User: The target is the copper resistance protein NlpE from Fibrobacter, or possibly one domain of it: MKYAYALTAMLCGFFVGCSEQKSEPLPDLPPVEIPADVYGFYSGQMPCDYCDRRIVDMDLLSDGTVLAVQTTVKGTAQVDTLRGTFVYADSIVKMDLSDKTVHWDFKRDKVGNLAYMKQGDVFRDADGMKAVMVRFYKKIKK

The starting design is a minibinder of 74 residues: MWEEFNRRLREYIEEYKRLLEEGAPEEAKEEVRERFWEVAREFRREFRRDPLSIRERDYRAFDNLLAEMAELSA

In silico complex, binder last:
Amino acid sequence: MKYAYALTAMLCGFFVGCSEQKSEPLPDLPPVEIPADVYGFYSGQMPCDYCDRRIVDMDLLSDGTVLAVQTTVKGTAQVDTLRGTFVYADSIVKMDLSDKTVHWDFKRDKVGNLAYMKQGDVFRDADGMKAVMVRFYKKIKK
Amino acid sequence: MWEEFNRRLREYIEEYKRLLEEGAPEEAKEEVRERFWEVAREFRREFRRDPLSIRERDYRAFDNLLAEMAELSA
């Protein structure tokens, strides 16, 4: 019987159980630089589940804030001001407005307009039309 | 009201197209852009003053003209 004792006493020691991989907070990364032509004034129509028409004016400011003025029409017109912040990455503008109770995402197109997104896709209405927020031209002063 | 705005906006689009075809100086093209967007802001002001006076299809046509100008000037 010259074989069977090699019980490799595996020391133990494998205490991985406490490594629930709750990822550690990432280091604070510098903000992604936003191209200057993302900032500006945008206006267009957006879909509305509770009204007949929704028109939105948005000012994307260089400090990363956004001021939006929404006009909704259902028999009468109502005007609401929405304030918040936006971020930009991968040609997507993501907004959090009204204390993060309103979330709007837009895909930036090649001419600099913002196409409304819903559930991760560019929105299209029943006629196949996008909801595009058009960037208004502003002359660059010299 | 929309008919007059539509006519003015389309006239500037056609002028801008002519300037592109002629290879016009940037200053001439910029002047037409500035005029177009001035009319566009004027229409937005009228809409904000009385949203119910502007039909949805007319606002959609307005948006299409803005998109066209943006494409031409890209």

Where does it sit on the target?

Reply: It lies across a set of strands and their neighboring loops. Every structure and change in binding discussed here is a computed prediction, with no measurement to confirm it.

One part of the site is a hydrophobic patch of target V134, F136 and Y137, covered by W37 and R41 from binder helix 2 and L66 from helix 3. Nearby, binder R44 meets the polar target residues S43 and D57, and binder F47 rests on target I55 and T71. The loop between those helices hydrogen bonds through its backbone to target R53.

User: Take the starting design as the template, replacing it whenever a round improves on it. Is binding enhanced by A40K?

Reply: No, predicted binding is greatly diminished. Binder A40, on helix 2, only grazes target F136, and with lysine there the model finds no reliable placement for the binder. A long, charged side chain probably cannot fit so close to the hydrophobic patch. The template keeps A40.

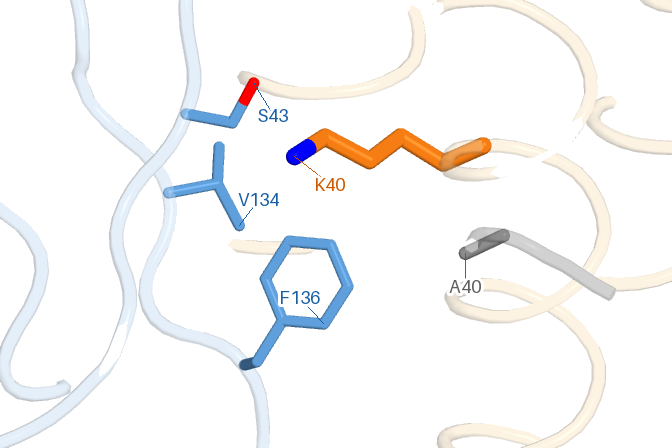
A40K near target S43, V134 and F136, with the old side chain in gray, the new one in orange and target residues in blue. Here and below, any dashes link polar atoms that lie close in one sampled model; only those that persist from model to model count as bonds in the text.

User: Is A67I likely to strengthen binding?

Reply: Yes, the predicted gain is large. Alanine at this helix 3 position has no lasting contact with the target, whereas isoleucine reaches target V132. Elsewhere, binder L52 gains contact with target T76. The larger hydrophobic side chain plausibly covers surface that alanine leaves open. A67I enters the template.

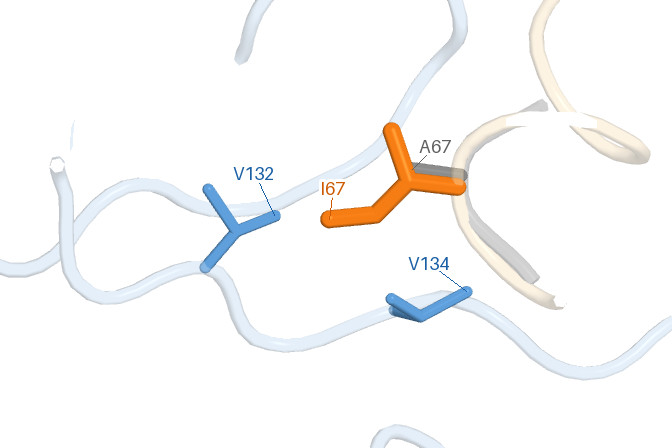
A67I with target V132 and V134.

User: Does N6L make this a better binder?

Reply: Yes, it is predicted to, and N6L is carried forward. Neither residue at this helix 1 position makes steady contact with the target. Elsewhere, binder A40 settles against target F136, while binder E34 loses its contacts with target Y137 and K139, and binder E56 leaves target R53. These shifts do not clearly explain the gain. Leucine favors helices more than asparagine does, so it may stabilize the binder's fold.

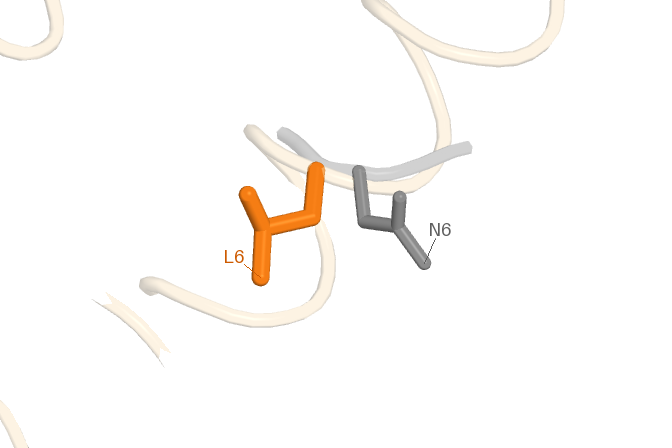
N6L, with no target residue close enough to draw.

User: Is binding enhanced by E30D?

Reply: No, it is essentially unaltered in the prediction. Binder E30, on helix 2, hydrogen bonds to target Y137 and lies against K139. The shorter aspartate only brushes both, which suggests that these contacts contribute little. E30 stays.

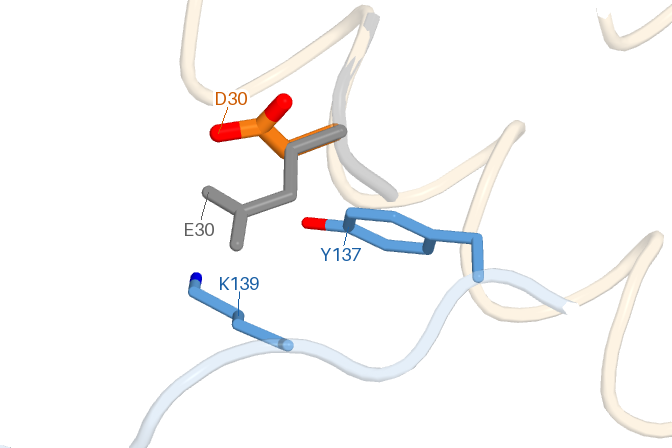
E30D beside target Y137 and K139.

User: Is E30L likely to strengthen binding?

Reply: No, it is predicted to be neutral. Leucine gives up the hydrogen bond and hardly reaches target Y137, and binder W37 loses contact with target V134. With both aspartate and leucine tolerated, this position seems to need neither the bond nor the charge. The template is unchanged.

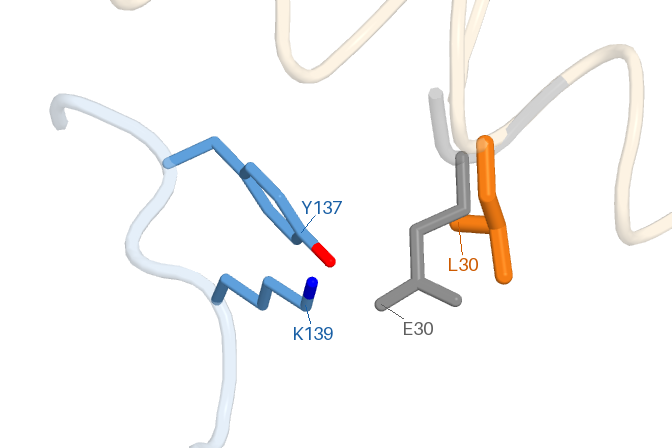
E30L beside target Y137 and K139.

User: Does I54W make the design a better binder?

Reply: No, a far worse one by prediction, so I54 stays. Both residues hydrogen bond to target R53 through the loop backbone, but binder D63 loses its hydrogen bond to target Q45. That seems too little to explain so large a drop. The bulky ring may disturb how the loop sits against the binder's helices.

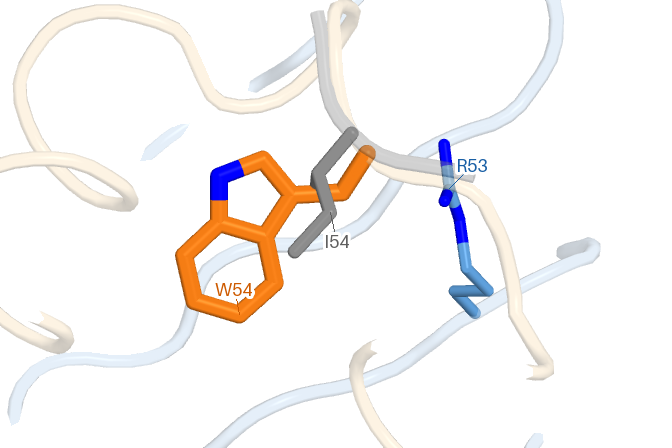
I54W with target R53.

User: Is binding enhanced by the R44M variant?

Reply: No, modelled binding is about the same. Binder R44, on helix 2, hydrogen bonds to target S43, forms a salt bridge with D57 and leans on F136. Methionine keeps only the F136 contact, while binder E34 regains its salt bridge to target K139. Hydrophobic contact and that bridge may offset the losses. The template does not change.

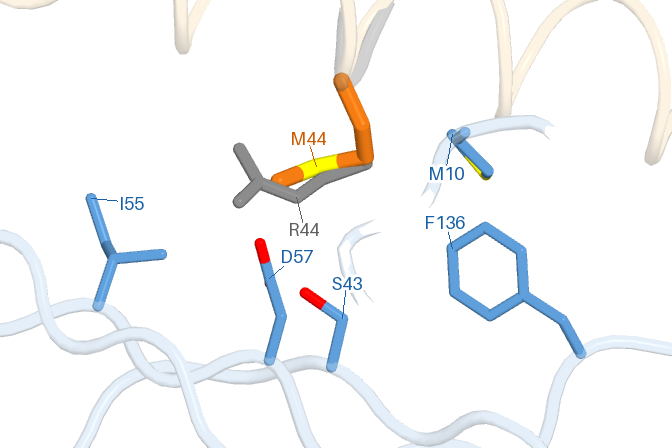
R44M among target M10, S43, I55, D57 and F136.

User: Is R44K likely to strengthen binding?

Reply: Yes, stronger binding is predicted, and R44K joins the template. Lysine retains arginine's contacts with target S43, D57 and F136. Binder E34 regains its bridge to target K139 and binder E56 returns to target R53, while binder R48 loses contact with target V69. The E34 bridge also appears with methionine, so it is unlikely to be the whole reason. The slimmer lysine may fit better while preserving the charge pairing.

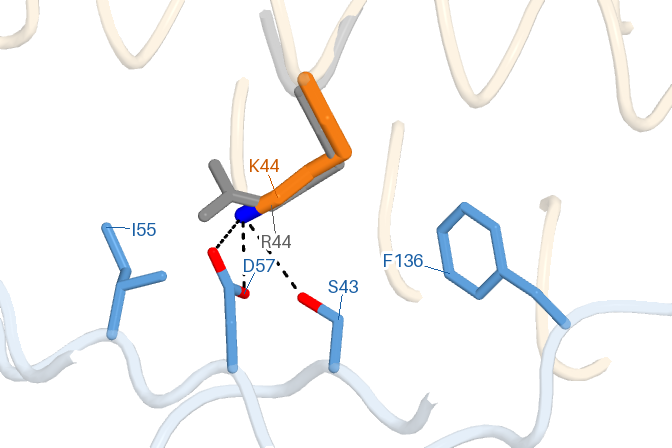
R44K among target S43, I55, D57 and F136.

User: Does F47H make it a better binder?

Reply: No, the prediction is no different. Binder F47, on helix 2, rests on target I55 and T71. Histidine keeps T71 and exchanges I55 for a hydrogen bond to target R53. Binder P51 and Y59 also gain contacts with target R53, and binder E56 with target D52, though P51 leaves target T71. The trade appears even, and F47 stays.

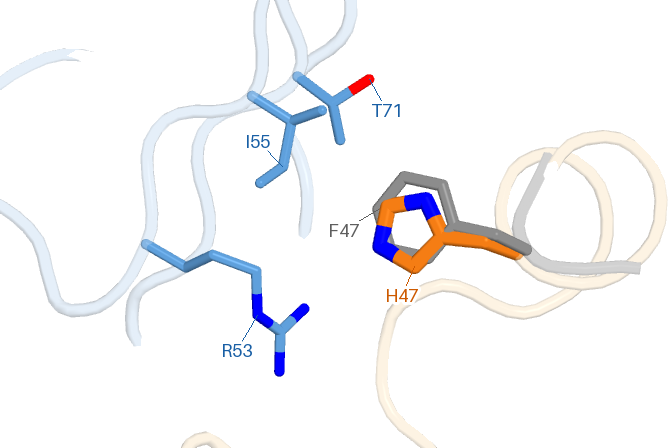
F47H with target R53, I55 and T71.

User: Is binding enhanced by K44D?

Reply: No, it is predicted to be diminished. Aspartate loses lysine's contacts and places a negative charge near target D57. Binder Y59 and D63 also lose hold of target Q45, and binder E56 of target R53. Since uncharged methionine does about as well as arginine here, repulsion probably adds to the cost of the missing salt bridge. K44 stays.

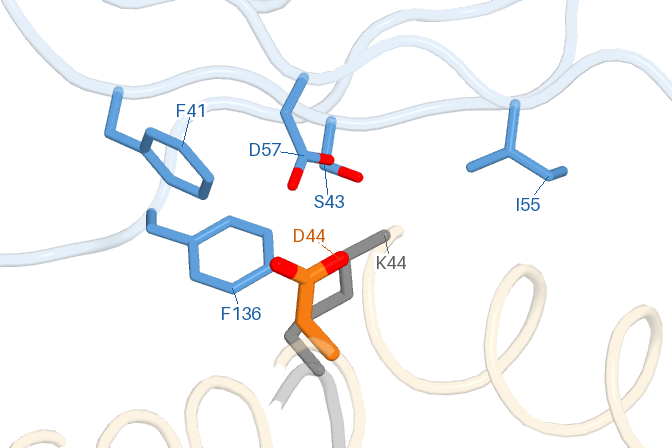
K44D among target F41, S43, I55, D57 and F136.

User: Is D63H likely to strengthen binding?

Reply: No, the expected effect is neutral. Binder D63, on helix 3, hydrogen bonds to target Q45, and histidine bonds to the backbone of target V132 instead. One polar contact replaces another, and the template keeps D63.

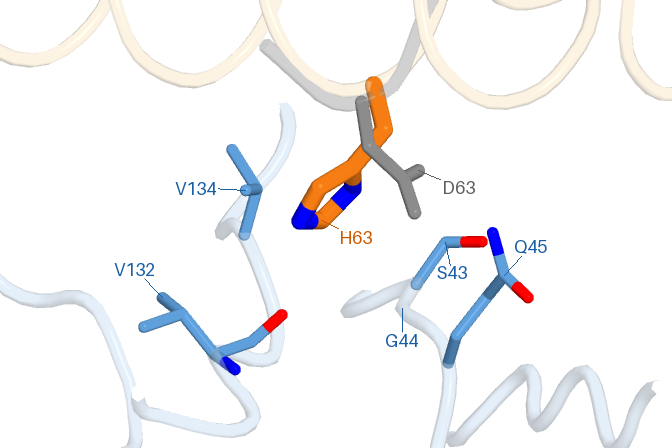
D63H with target S43, G44, Q45, V132 and V134.

User: Does L52W make this a better binder?

Reply: No, a worse one in the model. Binder L52, in the loop, nestles against target V73, T76 and A77, whereas tryptophan touches only A77. The broad, rigid ring probably follows this surface less well than leucine, so the extra size covers less of it. L52 stays.

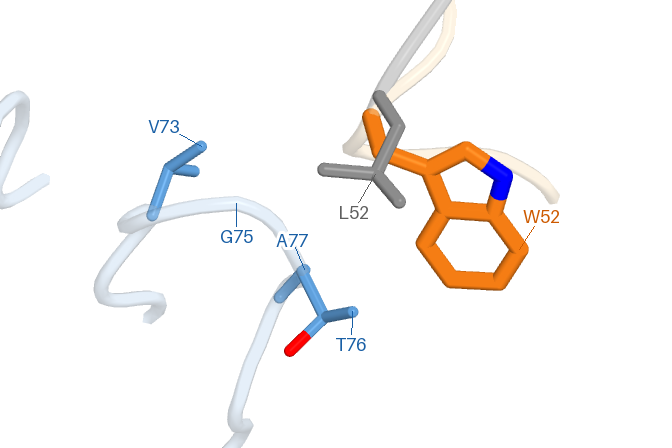
L52W against target V73, G75, T76 and A77.

User: Is binding enhanced by R41F?

Reply: No, computed binding is essentially unaltered. Binder R41, on helix 2, lies against target F136 and hydrogen bonds to the backbone of Y137. Phenylalanine keeps F136 and adds the target's own F41, but the hydrogen bond goes, as does the contact of binder I67 with target V132. Gains and losses seem to cancel, and R41 stays.

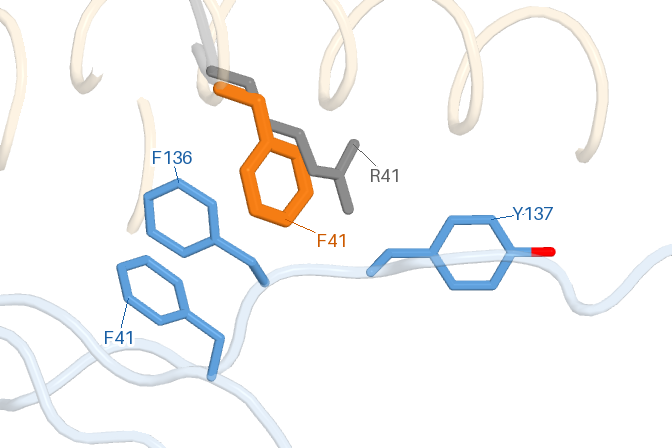
Binder mutation R41F with target F41, F136 and Y137.

User: Is D63S likely to strengthen binding?

Reply: No, it is predicted to be neutral. Serine only skims target Q45, where aspartate makes a hydrogen bond. Together with the histidine round, this suggests that the bond is dispensable, perhaps because water can satisfy these groups equally well. The template is unchanged.

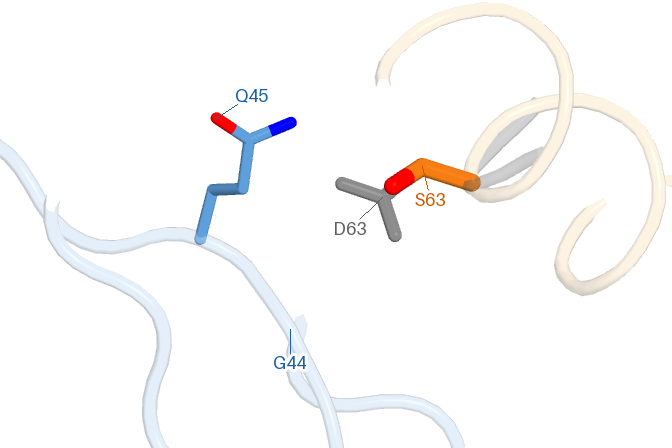
D63S near target G44 and Q45.

User: Does I54E make the design a better binder?

Reply: No, it is predicted to be worse. Glutamate keeps the backbone hydrogen bond to target R53 and adds a salt bridge to it, but binder L52 loses contact with target V73. As tryptophan also fares badly here, isoleucine's compact hydrophobic shape may support the loop in a way that an extra charge pair cannot replace. I54 stays.

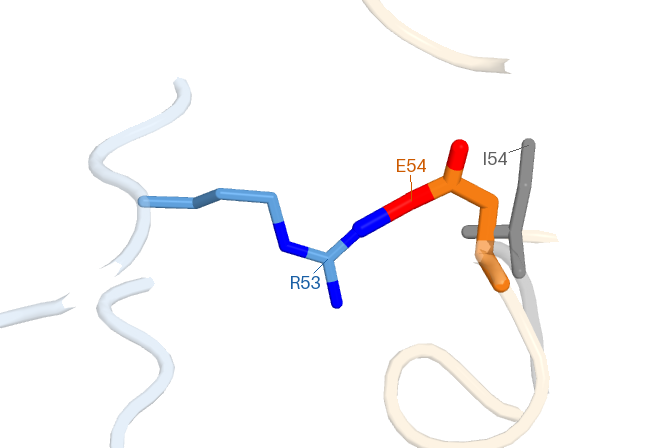
I54E with target R53.

User: Is binding enhanced by E34D?

Reply: No, predicted binding hardly changes. Binder E34, on helix 2, touches target Y137 and forms a salt bridge with K139. The shorter aspartate simply rests against K139, so the bridge appears to be worth little. The template keeps E34.

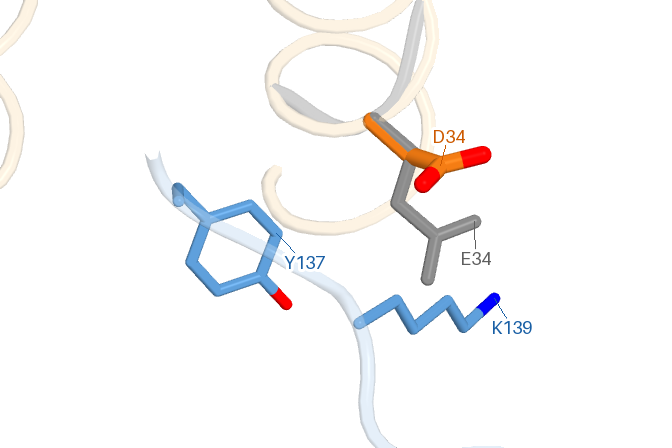
E34D beside target Y137 and K139.

User: Is I67M likely to strengthen binding?

Reply: No, it is probably neutral, going by the prediction. Methionine covers target V132 as isoleucine does. The position seems to call for a hydrophobic side chain longer than alanine, with some freedom of shape. I67 stays.

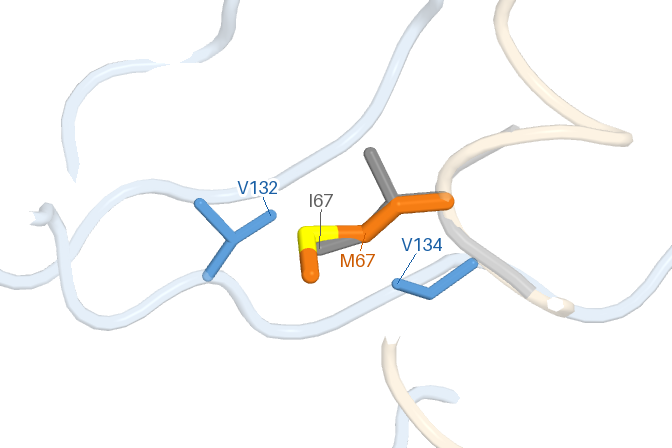
I67M with target V132 and V134.

User: Does A61R make it a better binder?

Reply: No, it is modelled as no different. Neither residue at this helix 3 position engages the target steadily. Binder R48 gains contact with target D57 and binder I67 loses contact with target V132, with no evident net effect. A61 stays.

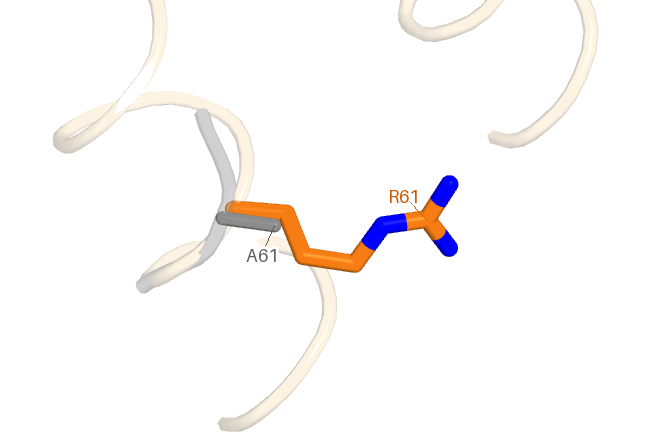
A61R, with no target residue close enough to draw.

User: Is binding enhanced by E56D?

Reply: No, it is expected to be essentially unaltered. Binder E56, on helix 3, lies against target R53. Aspartate keeps that contact and adds a salt bridge, whose benefit may be offset by the cost of shedding water from the charges. E56 stays.

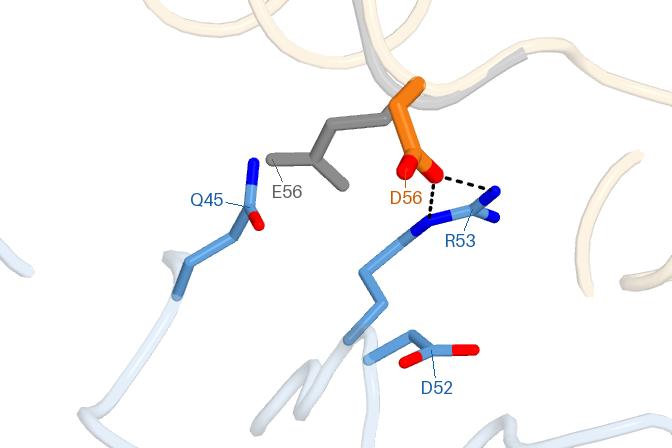
E56D near target Q45, D52 and R53.

User: Which design is best overall?

Reply: N6L+R44K+A67I, which has a confidently modelled interface and is predicted to bind far better than the start. Its sequence is: MWEEFLRRLREYIEEYKRLLEEGAPEEAKEEVRERFWEVAREFKREFRRDPLSIRERDYRAFDNLLIEMAELSA

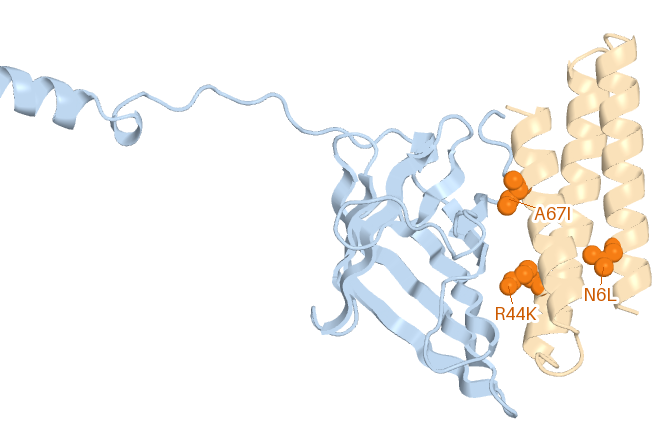
The whole final complex, with the target in pale blue, the binder in pale orange and the side chains changed by N6L+R44K+A67I as orange spheres.

User: What does this target want from a binder?

Reply: The predictions favor well-fitted hydrophobic cover. Binder W37 and L66 lie over target V134 and F136, although no round tests them, and isoleucine or methionine at binder position 67 extends that cover to target V132. At the other end, binder F47 and Y59 sit on target I55, with histidine tolerated at 47, and the binder loop does best with L52 and I54. Facing target S43 and D57, lysine is the preferred residue at binder position 44. Away from the interface, leucine is favored at position 6, possibly for the sake of the fold.

The polar contacts of binder positions 30, 34, 41, 56 and 63 can vary with little predicted effect, and an added salt bridge is no guarantee of a gain. In the binder, the predictions argue against a long, charged side chain in place of the small A40, a negative charge at 44, tryptophan at 52 or 54, and glutamate at 54.